# A minibinder against the ribonuclease P protein component

The binder covered a broad surface of the ribonuclease P protein component from Geotalea uraniireducens: a hydrophobic patch between helix and sheet, an exposed strand edge, and the arginines and lysines around them.

Target sequence: MKQFAFPKYERLLKRSEFVQFTNARQRIHTAHFILLWTHTEDSTLKIGITVSRKVGNSVIRNRVKRLVREFYRLNKSRFVMAHYNIIAKKGAEQLDFQRLSRELANVLERLHK

Starting binder, 73 residues: QSELEIVEEIIMKILIRLMELGQVDFEYIDEEGEEGEEEEEGEEETEESEELHDLYERALDRYDKLEEEIEAQ

Structure prediction before any mutation:
């Protein structure tokens, strides 16, 4: 019997963390992403990535996640201390790192306004 | 409540339901040890998940149109 790789209770926990972003008042839509962010009382930085299966298969979705992680690693000082959910839209799989970085960097500049 | 906010709320509700159906990945990217291979045990597509993906795309299109209308003012 194949074990759930993503057990139901783990999906419920991730759902509750995801749902908290529905109350976010700060949101930015770009051509390939939706960025939701909210301040927390503890001024911590957490970065989430959301990728629907319509973006592609697991290889493609993991590539998008890796590119977003690389952007974060190279730009972490530019993030305001908040919790973020970066949602990849259909089409994001076509971006190389340079274009993805440009798009997300523009978002970070809007955060500082 | 603006129409833009209503459409975005719809987008989020669809994503939540898709997550419940195993059709959306959500993870914190700093936790990614190396889970990034073929561990997608999401549910197979159903009529419900196909309808939700269609609604999701239409809601995203609606959002983009509303945003363009606001910027054109």

The binder's first helix laid M12, L15, I16 and M19 on the patch around target F18. Its strand paired with target I47, I49 and V51, and an acidic loop led to a second helix. All structures and effects were computed, and none was confirmed by experiment. Each mutant was built on the best design so far, called the reference, and compared with it. Mutated positions always belong to the binder.

## The acidic loop and first helix

G42→L replaced a loop glycine that only grazed target R53. The mutant looked like a better predicted binder than the starting design and became the reference. Leucine lay against target R53 and R61, probably using the hydrocarbon stems of these arginines as a packing surface.

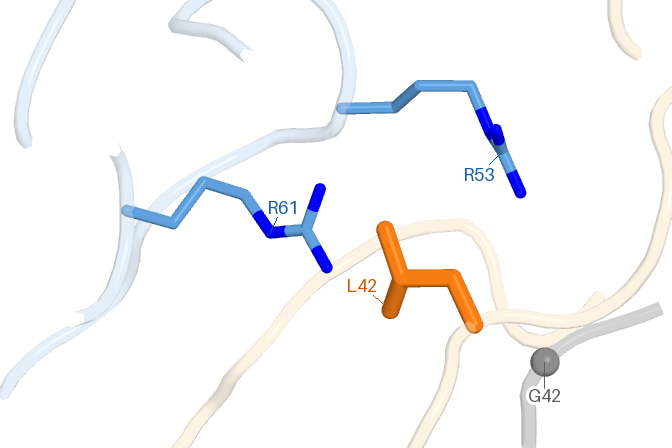
G42→L beside target R53 and R61, with the old side chain gray, the new one orange and target residues blue. In every panel, a dashed line is a polar contact in that particular model; only those that persist from model to model count as bonds in the text.

E8→R/E31→Q/E43→Q removed a salt bridge to target R27 and a hydrogen bond to target H29, both made by E8. In the loop, E31 had contacted target L45, Y72 and K76, and E43 target R53. The predicted effect was much weaker binding. The glutamines kept most backbone contacts, but R8 merely rested against target R27. Making the binder more positive near a basic surface was a plausible cause, although no mutation was isolated.

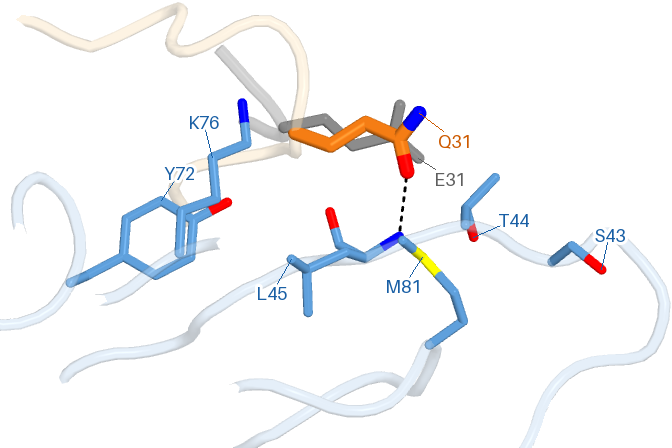
E31→Q with target L45, Y72 and K76.

E32→K/G33→Y changed loop residues whose backbones hydrogen-bonded to target K76 and R73, respectively. Carrying these mutations, the binder formed a predicted interaction about as strong as the reference's. Neither new residue held a steady contact, suggesting that the old bonds contributed little.

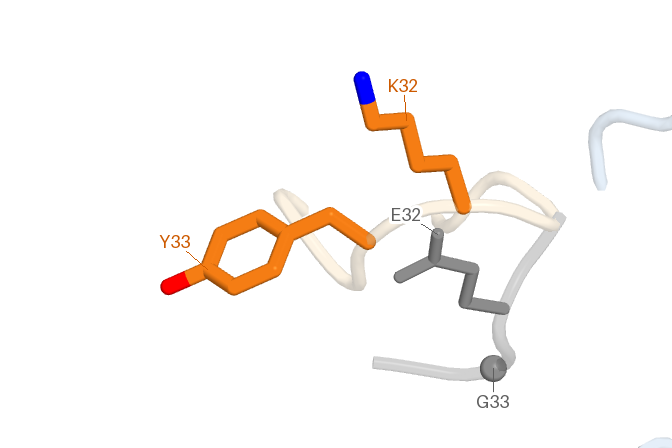
E32→K/G33→Y, with the old binder laid onto the new pose and no target residue close enough to draw.

E8→D shortened the acid that engaged target R27 and H29. Predicted binding was on a par with the reference. Aspartate preserved the salt bridge and hydrogen bond, so the extra reach of glutamate appeared unnecessary.

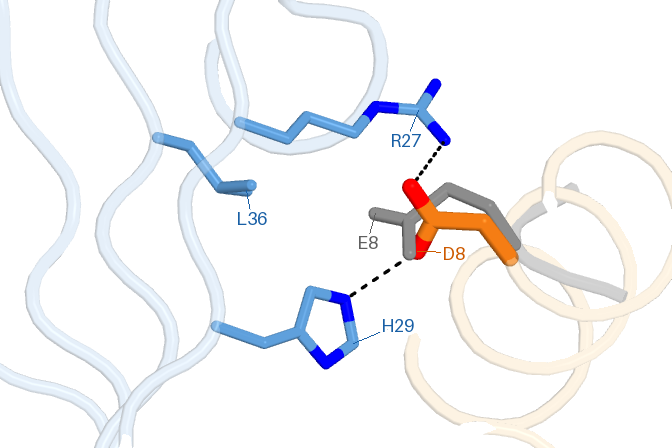
E8→D with target R27, H29 and L36.

## The strand and its flanks

I29→F enlarged a strand residue that paired with target I47 and lay against I47, I49, R69 and Y72. For predicted binding, the mutation was neutral. Phenylalanine kept the same partners, so the site apparently accepted a ring without rewarding it.

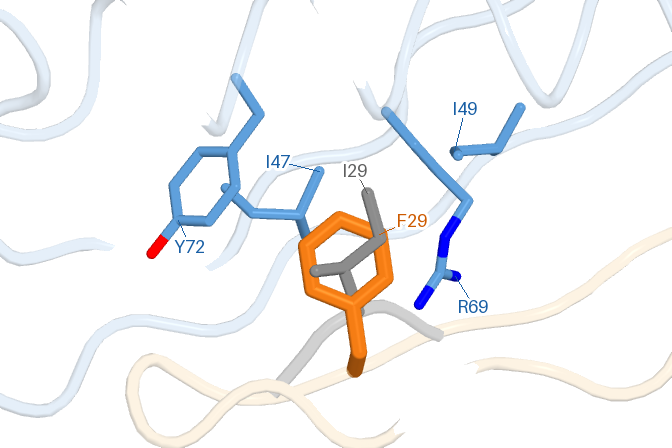
I29→F among target I47, I49, R69 and Y72.

E8→R/E39→K/E41→L again removed the acid facing target R27 and H29, along with E39, which brushed target N62, and E41, which had no steady partner. The mutant looked like a far worse predicted binder. R8 sat close to the like-charged target R27, while K39 and L41 held no steady contacts. Repulsion at position 8 would explain both arginine mutants, but each also gave up loop acids.

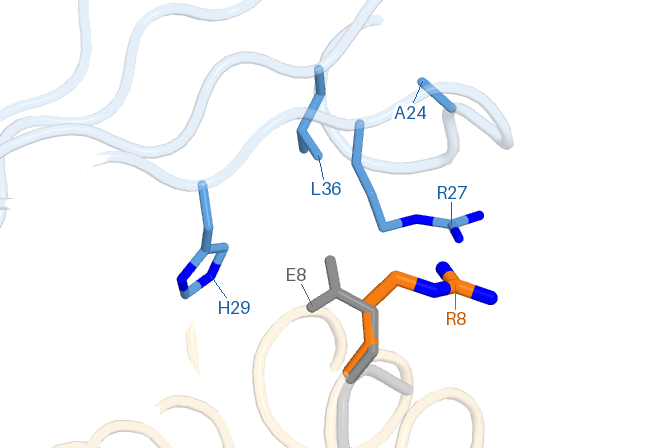
E8→R with target R27, H29 and L36.

Q23→W/E27→P/E45→D altered Q23 and E45, both contacting target R53, and E27, which paired with target I49 and formed salt bridges to K65 and R69. The expected effect was much weaker binding. The mutant could not be placed reliably, leaving its contacts unknown. Proline lacks the amide hydrogen used in strand pairing and was the likeliest culprit, though the other mutations may have contributed.

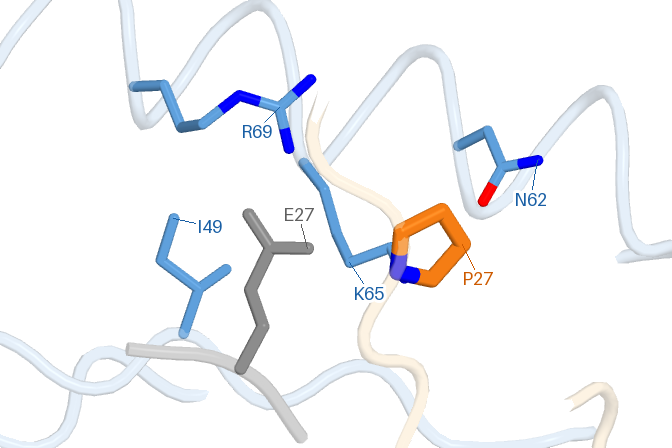
E27→P, with the mutant laid onto the earlier design's pose near target I49, K65 and R69.

E40→Q neutralized a loop residue that formed a salt bridge with target K14. With this mutation, the modelled interaction matched that of the reference. Q40 made a backbone hydrogen bond to target R61 instead, and the salt bridge appeared dispensable.

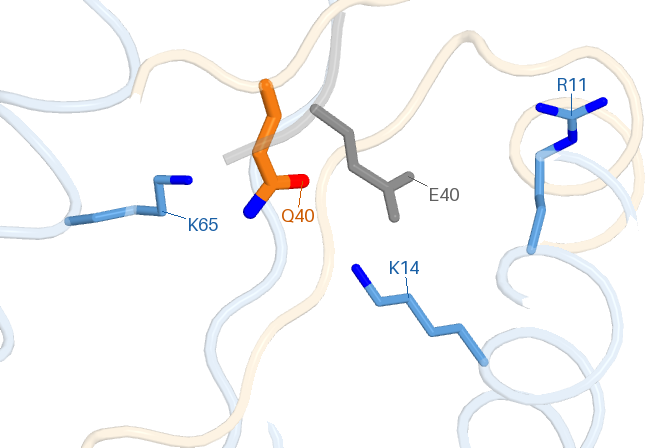
E40→Q near target R11, K14 and K65.

E8→N/Y28→V removed the charge facing target R27 and H29 and shrank a strand tyrosine lying against target E17 and K46. Binding was predicted to improve, and this mutant became the reference. N8 retained the hydrogen bond to target H29, while V28 kept the tyrosine's partners and added target F21. Valine favors strands and may have fitted better, but the mutations were not separated.

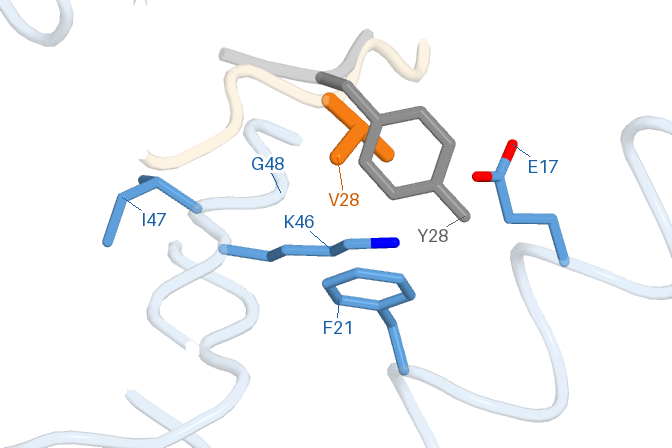
Y28→V with target E17, F21 and K46.

V28→W placed a large ring where valine met target E17, F21 and K46. The mutation was computed to be neutral for binding. Tryptophan added a hydrogen bond to target E17 and contacts with I47 and G48, but binder D25 traded its salt bridge with target R61 for one with K14. Gains and losses may have cancelled.

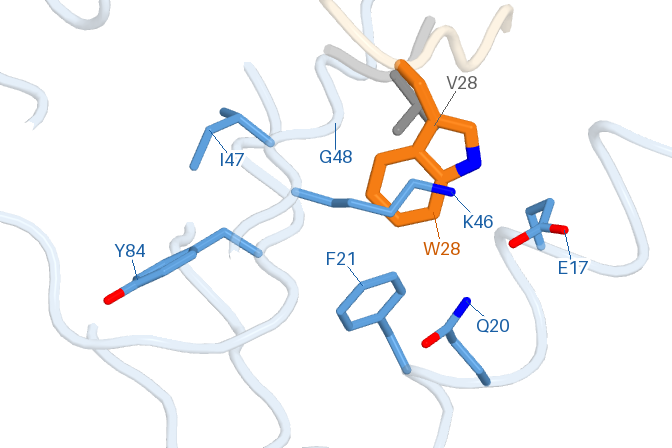
V28→W with target E17, F21, K46, I47 and G48.

V28→W/E32→L repeated that replacement of the valine and changed a loop glutamate that now lacked a steady partner. The mutant looked like neither a better nor a worse predicted binder. W28 behaved as before, and L32 reached target K65 and R69 without evident benefit.

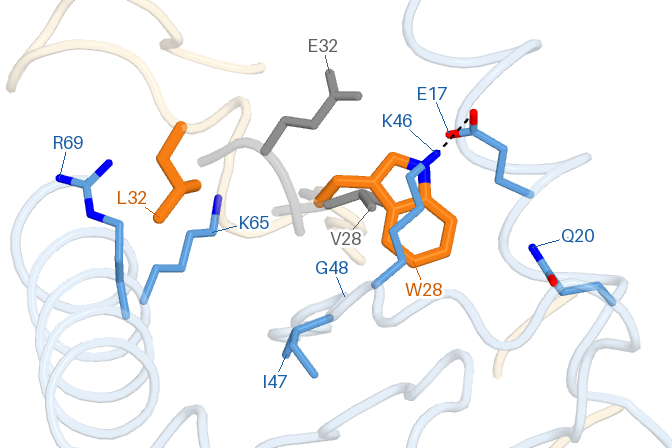
V28→W/E32→L with target E17, K46, K65 and R69.

D25→E/E27→I/E32→L changed the unengaged E32 and two strand acids. D25 had paired with target V51 and formed salt bridges to R61 and K65, while E27 had paired with target I49 and bridged to K65 and R69. The predicted effect was stronger binding, and the mutant became the reference. E25 kept the pairing and salt bridges, I27 kept the pairing and packed against target I49, and L32 only skimmed target K76. Hydrophobic packing across the strands may have outweighed the lost bridges, although the gain could not be assigned to one mutation.

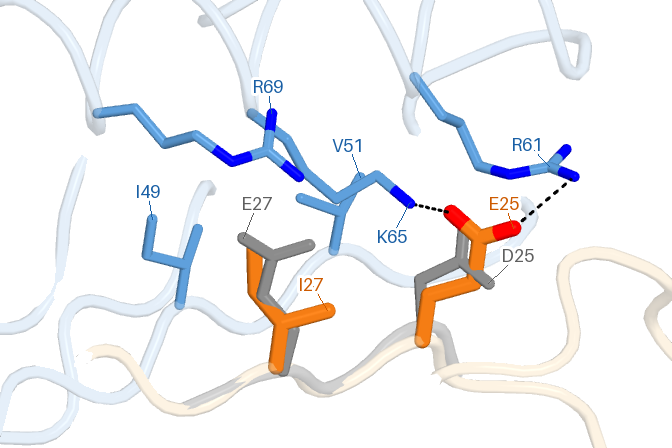
D25→E/E27→I with target I49, V51, R61, K65 and R69.

## The strand exit and the helices

D30→M/Y56→W replaced D30, whose backbone hydrogen-bonded to target Y72, and a second-helix tyrosine that lightly touched target I34 and I87. Carrying both, the binder was predicted to interact more weakly than the reference. W56 lay against target I87, but M30 had no steady contact. Either a disturbed strand exit or the bulkier ring could have been responsible.

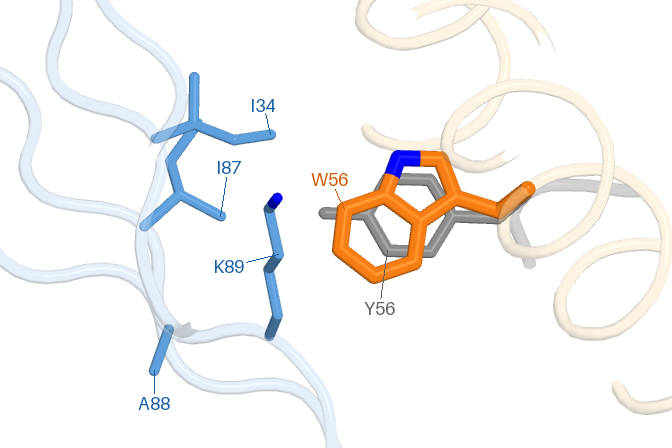
Y56→W with target I34, I87 and K89.

N8→S/D30→E shortened the residue contacting target R27 and H29 and lengthened the one bonded to target Y72. The computed result was a loss of binding relative to the reference. S8 hydrogen-bonded to target R27 instead of H29, E30 had no steady partner, and binder E31 lost its backbone pairing with target L45. Changes at either site could have mattered.

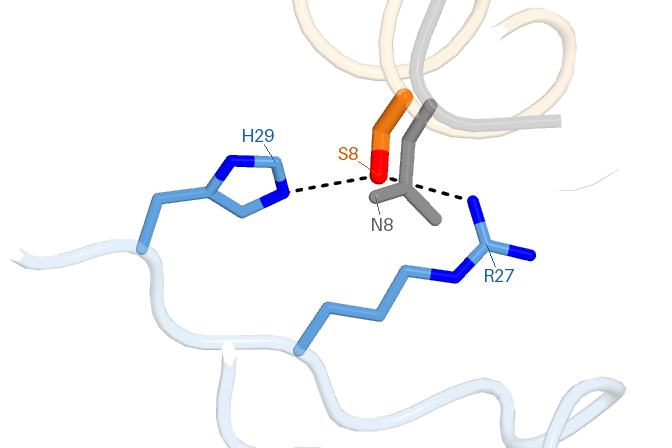
N8→S with target R27 and H29.

## The basic residues around the strand and first helix

E25→K reversed the charge that engaged target R61 and K65. For predicted binding, this was detrimental. Lysine retained backbone pairing with target V51 but lost the salt bridges. As a single mutation, it gave direct support to a preference for an acid here.

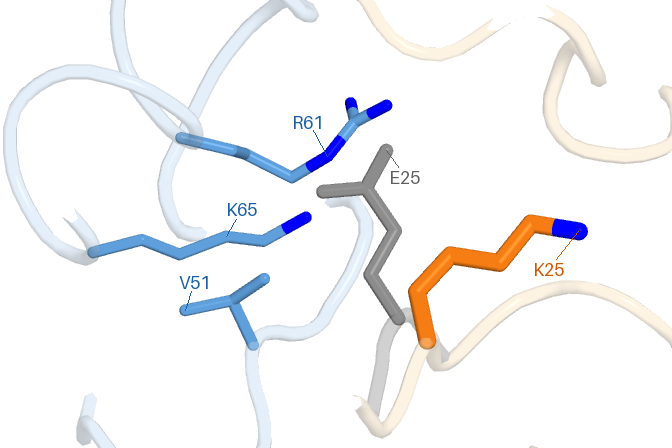
E25→K with target V51, R61 and K65.

E25→F/I27→V/E35→H removed the same acid, trimmed the isoleucine lying against target I49, and replaced a loop glutamate bridged to target R69. The mutant looked like a far worse predicted binder. F25 rested on target V51, V27 still met I49, and H35 had no steady contact. The lost salt bridges were a likely cause, even though binder E34 took over the one to target R69.

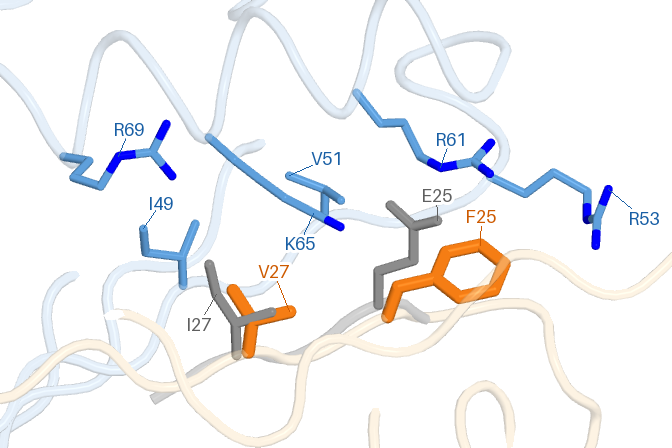
E25→F/I27→V with target I49, V51, R61 and K65.

E20→A removed a first-helix salt bridge to target R15. The expected effect was neither stronger nor weaker binding. Alanine still touched R15 and made a backbone hydrogen bond to it, suggesting that the charge added little.

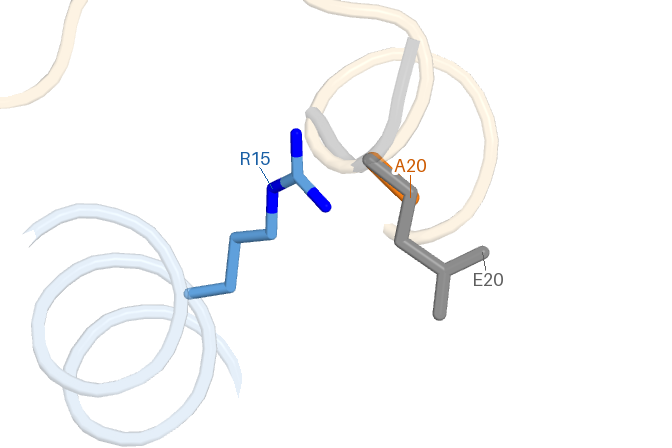
E20→A beside target R15.

N8→D/D30→E/E39→G changed the residue contacting target R27 and H29, the aspartate bonded to target Y72, and a glutamate grazing target K14. The modelled interaction was weaker than the reference's. D8 restored the salt bridge to target R27, and G39 made only glancing contacts. E30 again had no steady partner, and binder E31 again lost its pairing with target L45. Because D8 had been tolerated earlier, the recurring D30→E was the main suspect.

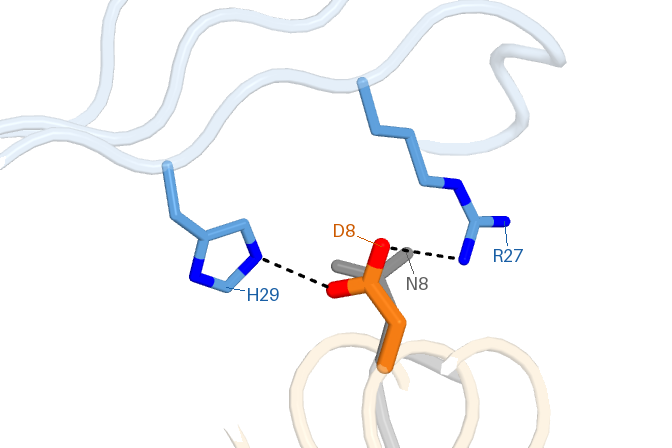
N8→D with target R27 and H29.

## What the target wants from a binder

The best design carried E8→N, D25→E, E27→I, Y28→V, E32→L and G42→L. It had a confidently modelled interface and was predicted to bind far better than the starting design.

Final binder: QSELEIVNEIIMKILIRLMELGQVEFIVIDELGEEGEEEEELEEETEESEELHDLYERALDRYDKLEEEIEAQ

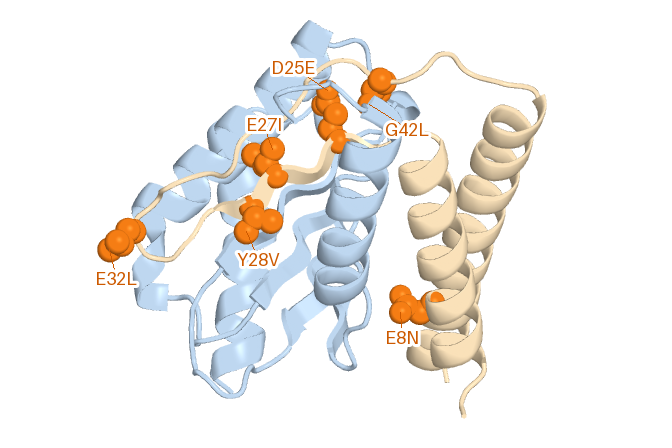
The final complex, with the target pale blue, the binder pale orange and side chains that differ from the start as orange spheres.

The predictions favored a strand paired with target V51, I49 and I47 through binder positions 25, 27 and 29. They supported an acid at 25 facing target R61 and K65, isoleucine at 27, valine or tryptophan at 28, and isoleucine or phenylalanine at 29. Leucine at 42, against target R53 and R61, was the only gain traced to a single mutation. Position 8 accepted an acid or asparagine that hydrogen-bonded to target H29. Binder M12, L15, I16, M19 and F26 covered the hydrophobic patch around target F18, but were never varied.

The predictions argued against lysine at 25 and, less directly, against arginine at 8, phenylalanine at 25, proline in the strand and replacement of D30. The salt bridges from E20 and E40 could each be spared, but every mutant that removed several acids while adding a basic residue was predicted to bind far more weakly.